# Side chains at the interface of a minibinder and a bacterial acetyltransferase

## The starting design

The target was a bacterial GNAT family N-acetyltransferase, and the binder was an 84-residue minibinder. Every structure and effect described here was computed by prediction, and none was measured.

Target sequence: MTGLPVLRHLETARLVLRPRLEGEASVYRQLWVERDPRVPARRRVDADDRPTVEDIAAQLRDEALAAGLTVLAVEVRGTGEVVGYCGLFAVHGRPPDEPELAYELLAAAHGRGYATEAAQAVVDWARENGYPRLWADVWDWNAASRRVLSKLGFTEVERQEPGPHGANITTVLELGARHPGQPGSGGRPTPSRIRP

Starting binder sequence: MRLRIRISDDGGSSRDGYEIEILRELLRRVRKIGNSKDAKEEARELLHELFNIGWFRNYSELDSEEARKLSKEILSEIRKILFR

The two are predicted to dock like this:
Amino acid sequence: MTGLPVLRHLETARLVLRPRLEGEASVYRQLWVERDPRVPARRRVDADDRPTVEDIAAQLRDEALAAGLTVLAVEVRGTGEVVGYCGLFAVHGRPPDEPELAYELLAAAHGRGYATEAAQAVVDWARENGYPRLWADVWDWNAASRRVLSKLGFTEVERQEPGPHGANITTVLELGARHPGQPGSGGRPTPSRIRP
Amino acid sequence: MRLRIRISDDGGSSRDGYEIEILRELLRRVRKIGNSKDAKEEARELLHELFNIGWFRNYSELDSEEARKLSKEILSEIRKILFR
């Protein structure tokens, strides 16, 4: 993909971030069940109850075969409870060294600072591993996620005109100079940040 | 409460044509993977591309039967390479 390291595992004070497992499919389906009605219908459980637990389990089996960045399970230390996902993934149409940050936690896990803790660890990892920039999209009405992104230092660069589902806000976090020898986001042969 | 998943589109009709063209190209690329020492890694990278387009990872977000069929065919071809 980019020659940069691929995030597979992180630990924080309270959390373990690691690859998602097929046996956790019901947790990830519960996220679909909990989604706000303002989220587009195709991203919520439909009239035929899709995606089913088995649909998600099948996807997780195939995800385990793939190379590259993907979101990670967020597991609580001590209990082993998986409460959602957090991680990075490459986005079609953006440079592959500028992945998107994504996270989603079960409602029962909200209000404990877990999203901020997980996402901060991912941001810190990306900074340490030569990623120049991270992206994140968020709905204008999603105040909780916007607060997390603000705490992490993401800033708004674009806002969609409001539609039936609200307005998407595109945010970015600059992480500094590229890793030496890595193609830059502009493709220029610029000096490395290693020398301040 | 809930965190945003990336895509914020308002429908899929113009995106359906775009998605189908990308999926057809992925299928052509998978079918051209030979028997080189790099074949399995190429297949894993194409699987990653399939997921990152958003079509396969978010199974019910594929509005088009044609797109869903193409995704399944791509996946079938990838699996043939990975498990030979």

The binder's second helix lay along the target's Asp62 to Leu69, presenting Arg44, Leu47, His48 and Phe51. From its third helix, Leu82 and Phe83 rested on target Leu65, and Arg79 formed a salt bridge with target Asp62. The loop between these helices reached target Trp32, Arg43 and Gln59, while the N-terminal loop stretched past target Trp139.

Each variant was made from, and compared with, the best design at that point, called the reference. Residues below belong to the binder unless assigned to the target.

## The N-terminal loop and the second helix

With histidine in place of Arg4, valine in place of Arg6, isoleucine in place of Tyr18 and tyrosine in place of Phe51, the binder was predicted to hold the target more loosely than the reference did. The first three positions lost their contacts, including the hydrogen bond from Tyr18 to target His92. Tyr51 hydrogen-bonded to target Arg20 and Glu63 but no longer packed against target Asp62 and Ala66. The binder shifted, and Arg44 lost its hold on target Leu65 and Ala67.

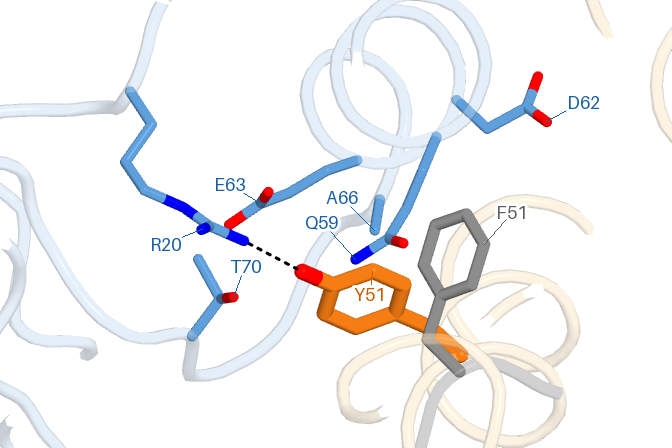
Tyrosine in place of Phe51 near target Arg20, Asp62, Glu63 and Ala66, with the old side chain gray, the new one orange and target residues blue. Each close-up shows one of several predicted models, with close polar atoms joined by dashes; the discussion ignores those that don't recur across predictions.

In models of the complex, the variant with isoleucine in place of Leu47 bound less favorably than the reference. Leu47 had nestled against target Leu65 and Ala66, whereas the variant could not be placed reliably. Isoleucine is similarly hydrophobic but branches nearer the backbone, which suggests that shape mattered at this patch.

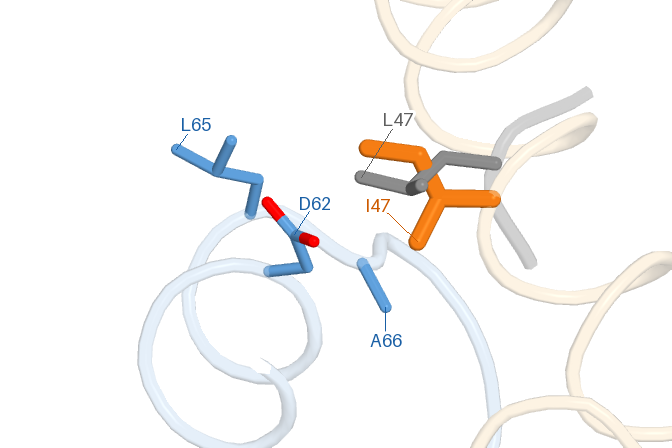
Isoleucine in place of Leu47 beside target Asp62, Leu65 and Ala66.

Histidine in place of Arg2, leucine in place of Glu45, isoleucine in place of Leu47 and lysine in place of Ser60 yielded a far looser predicted binder, with no dependable placement. Arg2 had lain against target Arg35 and hydrogen-bonded through its backbone to target Asn142, while Glu45 and Ser60 had only grazed the target. Ile47 had been unfavorable alone, so the other mutations presumably added to its cost.

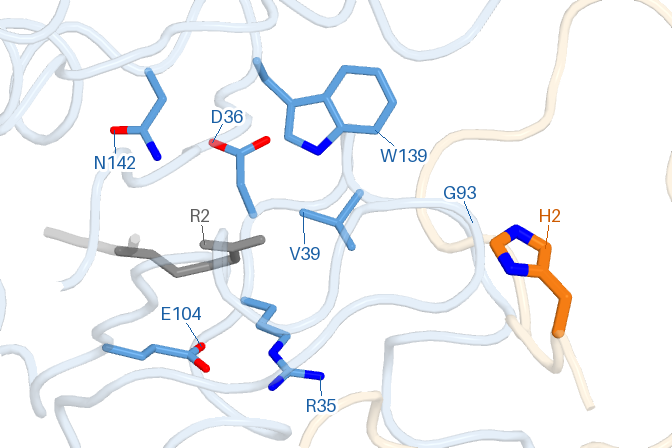
Histidine in place of Arg2, overlaid on the earlier pose near target Arg35 and Asn142.

The binder carrying aspartate in place of Arg6, phenylalanine in place of Ile7 and asparagine in place of Ser8 showed essentially no change in predicted affinity. Asp6 traded the arginine's packing on target Phe89, Val91 and Glu100 for salt bridges with target Arg42 and Arg43, natural partners for an acid. Phe7 met target Gln160, and Asn8 brushed target Arg42. Gains and losses apparently balanced in the shifted pose, and the reference was retained.

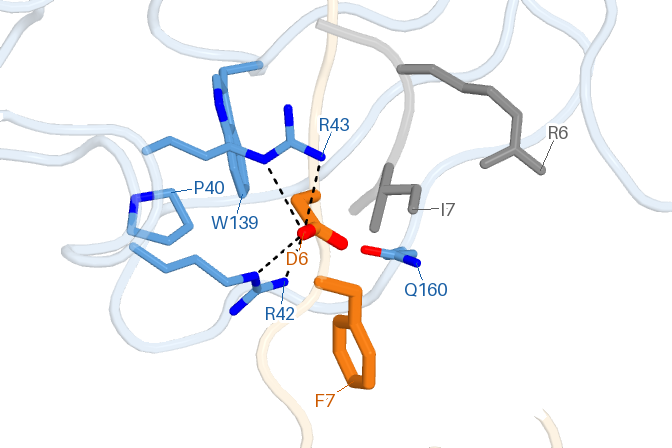
Aspartate in place of Arg6 and phenylalanine in place of Ile7 near target Arg42, Arg43 and Gln160, with the old binder overlaid on the new pose.

Leucine in place of Met1, tyrosine in place of Leu47 and asparagine in place of Phe51 sharply reduced predicted binding and left the binder's position uncertain. Met1 had touched target His110. The two helix mutations put a bulky ring and a small polar group into the hydrophobic surface facing target Ala66, a plausible but unisolated cause.

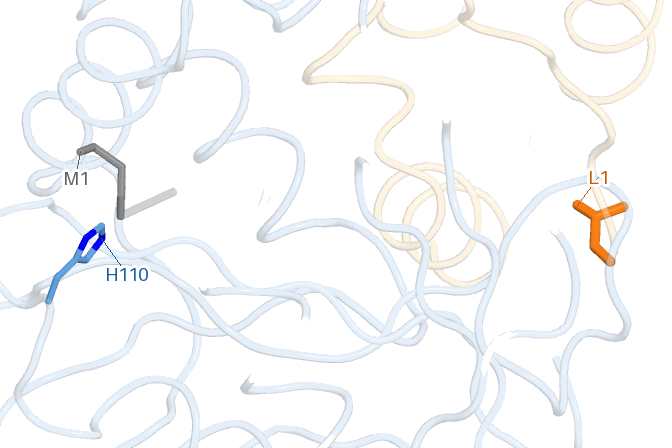
Leucine in place of Met1, overlaid on the earlier pose beside target His110.

Given tyrosine in place of Met1, methionine in place of Arg44 and tryptophan in place of His48, the binder held on far more loosely in the prediction. No trustworthy arrangement emerged. Arg44 had engaged target Leu65 and Ala67, and His48 had hydrogen-bonded to the backbone of target Ala67 and Leu69. Tryptophan may have been too large for so close an approach.

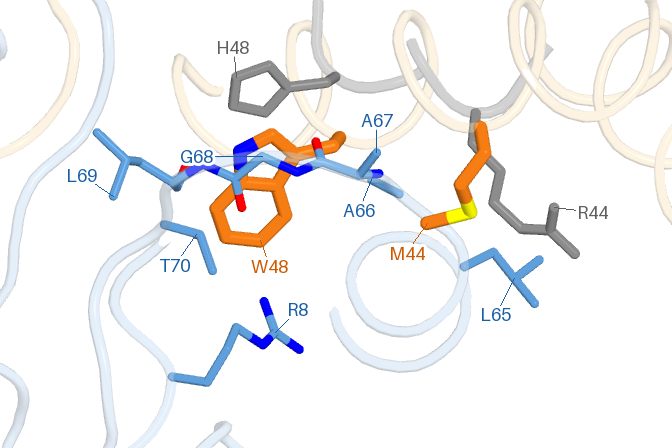
Tryptophan in place of His48 and methionine in place of Arg44, overlaid on the earlier pose along target Leu65 to Thr70.

## The two loops and their neighbors

When modelled, the variant with arginine in place of Ile5, threonine in place of Ser8, glycine in place of Phe56 and serine in place of Asp63 bound more favorably and became the reference. Ile5 had packed on target Tyr85. In the shifted pose, Arg5 lay against target Trp139 and Asn168 and hydrogen-bonded to target Gln160, fitting roles for a long side chain with a polar tip. Thr8 gained a backbone hydrogen bond to target Arg42, while positions 56 and 63 remained peripheral. No single mutation could be credited.

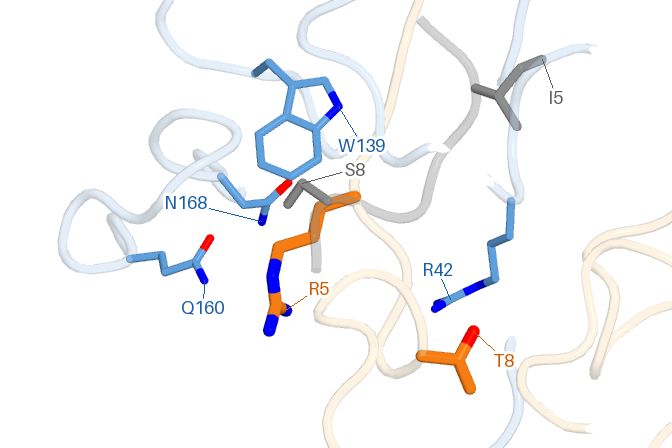
Arginine in place of Ile5 and threonine in place of Ser8 near target Arg42, Trp139, Gln160 and Asn168, with the old binder overlaid on the new pose.

Histidine in place of Phe51, methionine in place of Asn52 and glutamine in place of Gly56 gave a looser computed binder. His51 hydrogen-bonded to target Glu63 but gave up packing on target Gln59, Asp62 and Ala66. Met52 reached target Phe89 but lost the asparagine's hydrogen bond to the backbone of target Ala90, and Gln56 made only glancing contact. As with Tyr51, a new polar bond seemed a poor exchange for broader packing.

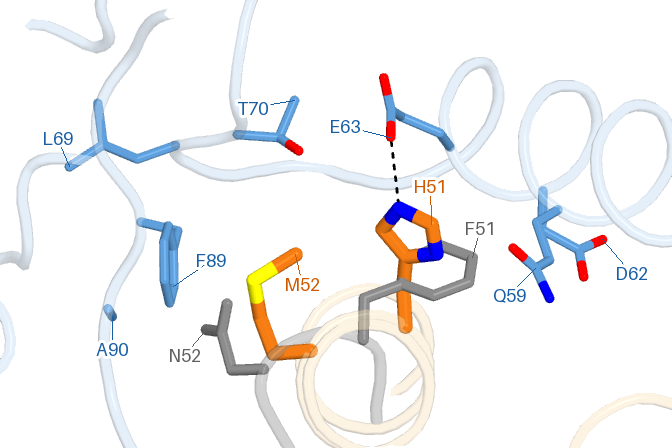
Histidine in place of Phe51 and methionine in place of Asn52 near target Glu63, Phe89 and Ala90.

With alanine in place of Leu3, isoleucine in place of Arg44 and tyrosine in place of Asn58, the binder showed a loss of predicted affinity. Ala3 moved from the leucine's site at target Arg35, Val39 and Trp141 to target Tyr103 and Ser145. Tyr58 packed on target Gln59, to which Asn58 had made a backbone hydrogen bond. Ile44 lost the hydrogen bonds to the backbone of target Leu65 and Ala67, and Asn52's helix neighbors His48 and Phe51 also shed packing, suggesting a less well seated helix.

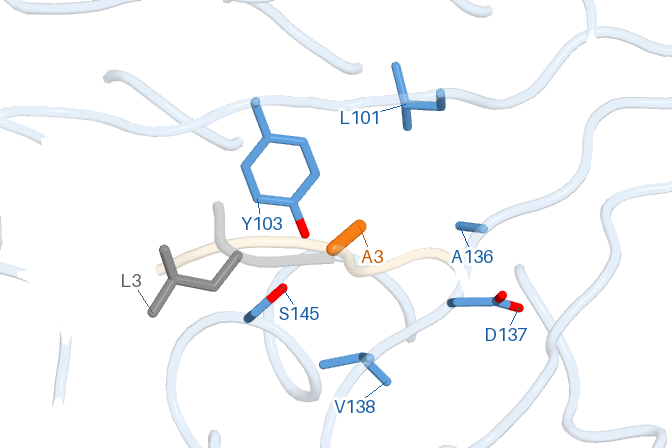
Alanine in place of Leu3 near target Tyr103 and Ser145, with the old binder overlaid on the new pose.

Proline in place of Gly56 reduced modelled binding. Glycine had scarcely touched the target, whereas proline packed on target Arg43, and Arg44 and Asn52 gained packing too. The contacts did not explain the loss, although the loop may have needed a flexibility that proline lacks.

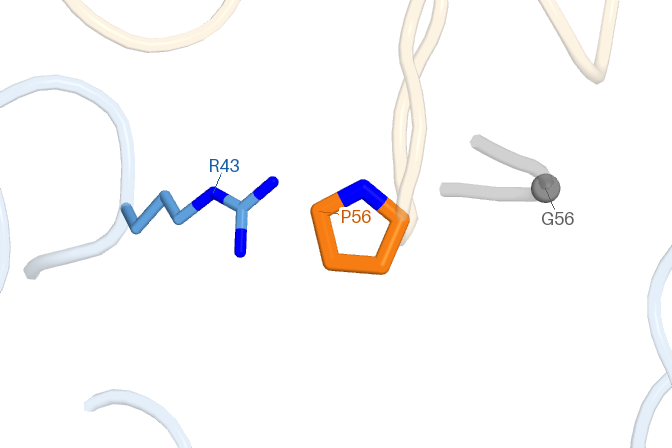
Proline in place of Gly56 beside target Arg43, with the old binder overlaid on the new pose.

With glutamate in place of Asn58, the binder was expected to hold on about as tightly as the reference, which was kept. The backbone hydrogen bond from position 58 to target Gln59 disappeared, as did those from Arg57 to target Gln59 and Tyr85. These bonds appeared to contribute little.

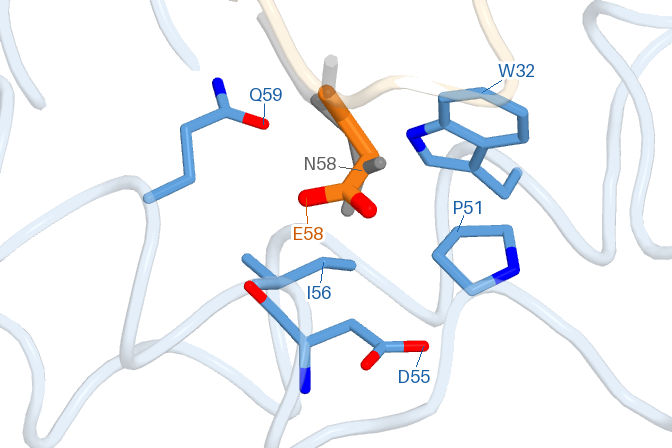
Glutamate in place of Asn58 near target Ile56 and Gln59.

The variant with histidine in place of Arg5, tyrosine in place of Asp9, tryptophan in place of Arg44 and glutamine in place of Asn58 bound far less favorably in the model and found no convincing position. It removed the arginines that had engaged target Trp139 and Leu65, along with the acid that had paired with target Arg42 and Arg43. Their separate costs were unknown.

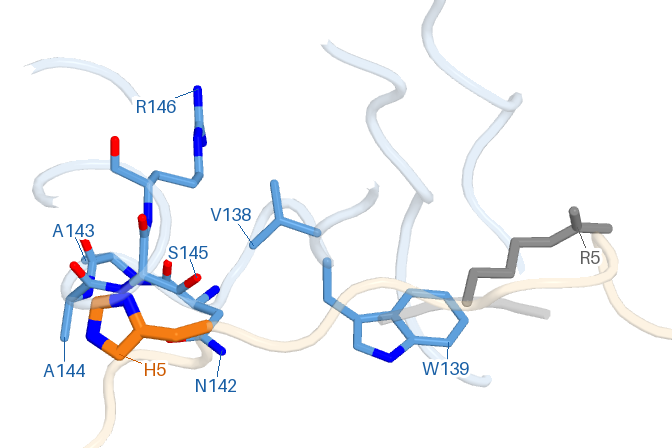
Histidine in place of Arg5, overlaid on the earlier pose near target Trp139 and Asn142.

## The helical face and the flanking loops

Asparagine in place of His48 yielded a tighter predicted binder and was carried forward. Like histidine, it packed on target Ala67 and Gly68 and hydrogen-bonded to the backbone of target Leu69. Elsewhere, Arg2 gained a hydrogen bond to target Tyr85 while Arg57 lost one. The contacts offered no clear explanation, but the smaller amide may have fitted the target's backbone more comfortably.

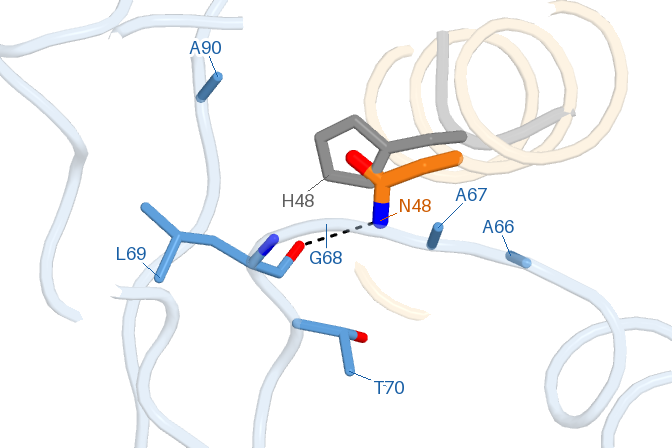
Asparagine in place of His48 beside target Ala67, Gly68 and Leu69.

The binder carrying leucine in place of Asn52, arginine in place of Asn58, lysine in place of Glu61 and phenylalanine in place of Leu75 showed a large loss of computed affinity, and its placement was unresolved. Leucine could not reproduce the side-chain hydrogen bond to target Ala90, and phenylalanine added bulk beside target Asp62. Glu61 had formed a salt bridge with target Arg35, so the new positive charges may have been repelled by this arginine-rich region.

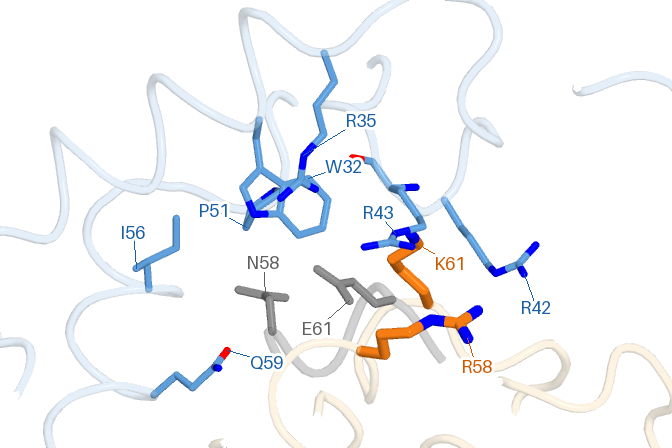
Lysine in place of Glu61 and arginine in place of Asn58, overlaid on the earlier pose near target Trp32, Arg35, Arg42 and Arg43.

Lysine in place of Arg6, glycine in place of Arg57 and glutamine in place of Glu61 boosted predicted binding, and this variant became the reference. Lys6 touched target Arg43 more lightly than arginine had, and Gly57 lost a faint contact with target Gln59. Gln61 gave up the salt bridge but kept its contacts with target Trp32 and Arg42 and added packing on target Arg43. As the binder shifted, Trp55 settled on target Ala58 and Gln59 and hydrogen-bonded to target Asp62, and Arg2 left the like charge of target Arg35. The benefit may have come from this repositioning.

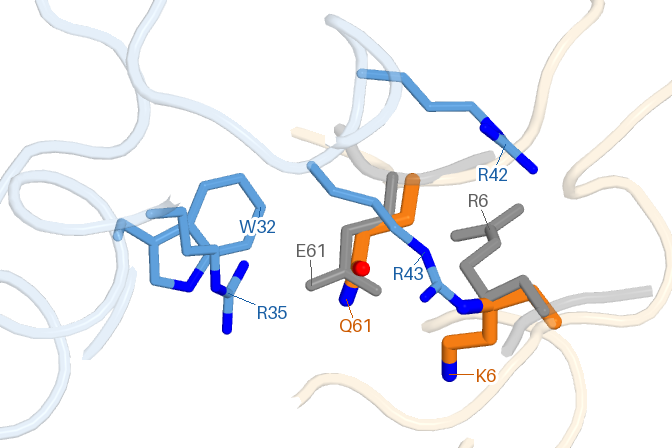
Glutamine in place of Glu61 and lysine in place of Arg6 near target Trp32, Arg35, Arg42 and Arg43.

With leucine in place of Phe51, the predicted hold was about as tight as that of the reference, which stood. Despite a shift, leucine kept the packing on target Asp62 and Glu63, losing that on target Gln59. An aromatic ring therefore seemed unnecessary.

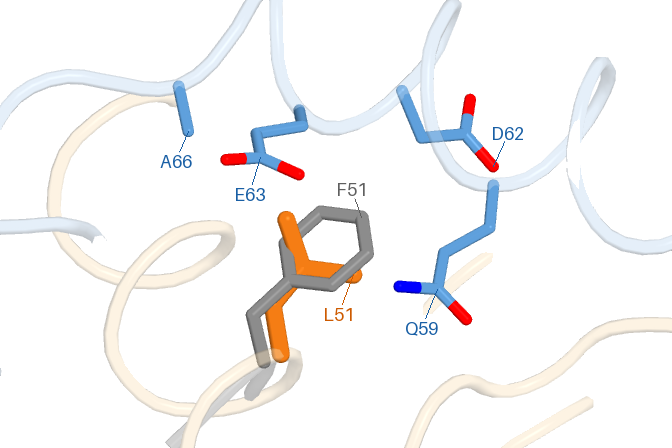
Leucine in place of Phe51 near target Gln59, Asp62 and Glu63.

In the modelled complex, the variant with valine in place of Leu3 bound about as favorably as the reference and was not adopted. Leu3 by then had no stable contact, and valine merely skimmed target Glu104 and Asn142, consistent with a minor role.

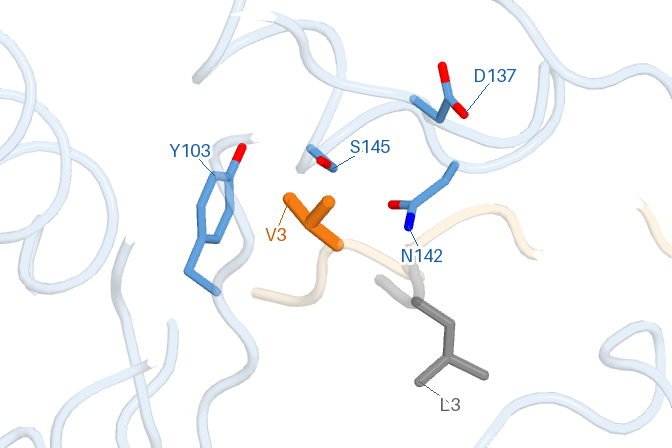
Valine in place of Leu3 near target Tyr103 and Asn142, with the old binder overlaid on the new pose.

Glutamine in place of Glu45, serine in place of Asn52 and methionine in place of Leu75 produced a much looser predicted binder. Gln45 weakened a contact with target Met1, while Met75 packed more closely on target Asp62. Ser52 moved toward target Val91 and His92, losing the asparagine's packing on target Phe89 and its hydrogen bond to target Ala90. Arg44 also lost its backbone pairing with target Ala67, so the new contacts may have come at the expense of the helix's seating.

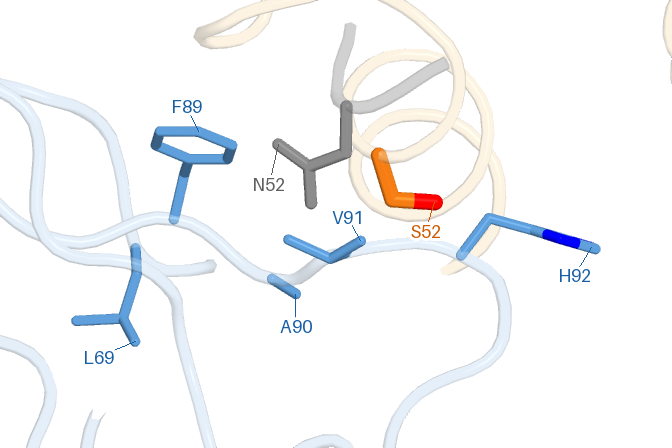
Serine in place of Asn52 near target Phe89, Ala90, Val91 and His92.

## The resulting interface

The best design carried Arg5, Lys6, Thr8, Asn48, Gly56, Gly57, Gln61 and Ser63. It was predicted to bind far more favorably than the starting design, with a confidently modelled interface.

Final binder sequence: MRLRRKITDDGGSSRDGYEIEILRELLRRVRKIGNSKDAKEEARELLNELFNIGWGGNYSQLSSEEARKLSKEILSEIRKILFR

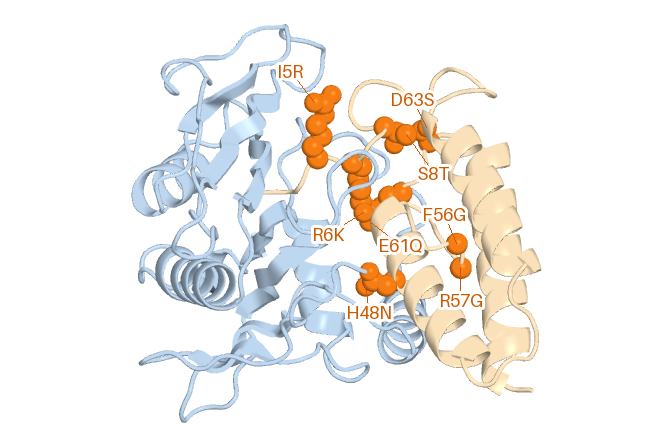
The final complex, with the target pale blue, the binder pale orange and side chains that differ from the start as orange spheres.

The predictions favored a helix seated closely along target Asp62 to Leu69. Single mutations supported leucine over isoleucine at position 47, asparagine over histidine at 48, and either phenylalanine or leucine at 51. Arg44 and Asn52 hydrogen-bonded to the target's backbone, and every variant replacing either fared worse, though always alongside other mutations. Arg79, Leu82 and Phe83, which were never varied, supplied a salt bridge to target Asp62 and hydrophobic cover for target Leu65.

In the loops, the favored design had Trp55 and Tyr59 packed around target Gln59, acidic Asp9 paired with target Arg42 and Arg43, and neutral Gln61 against target Trp32. Positions 3 and 58 each tolerated a substitution. The predictions argued against proline at 56 and, less directly, against bulky rings at 47 or 48, polar groups at 51, and added positive charge facing the target's arginines.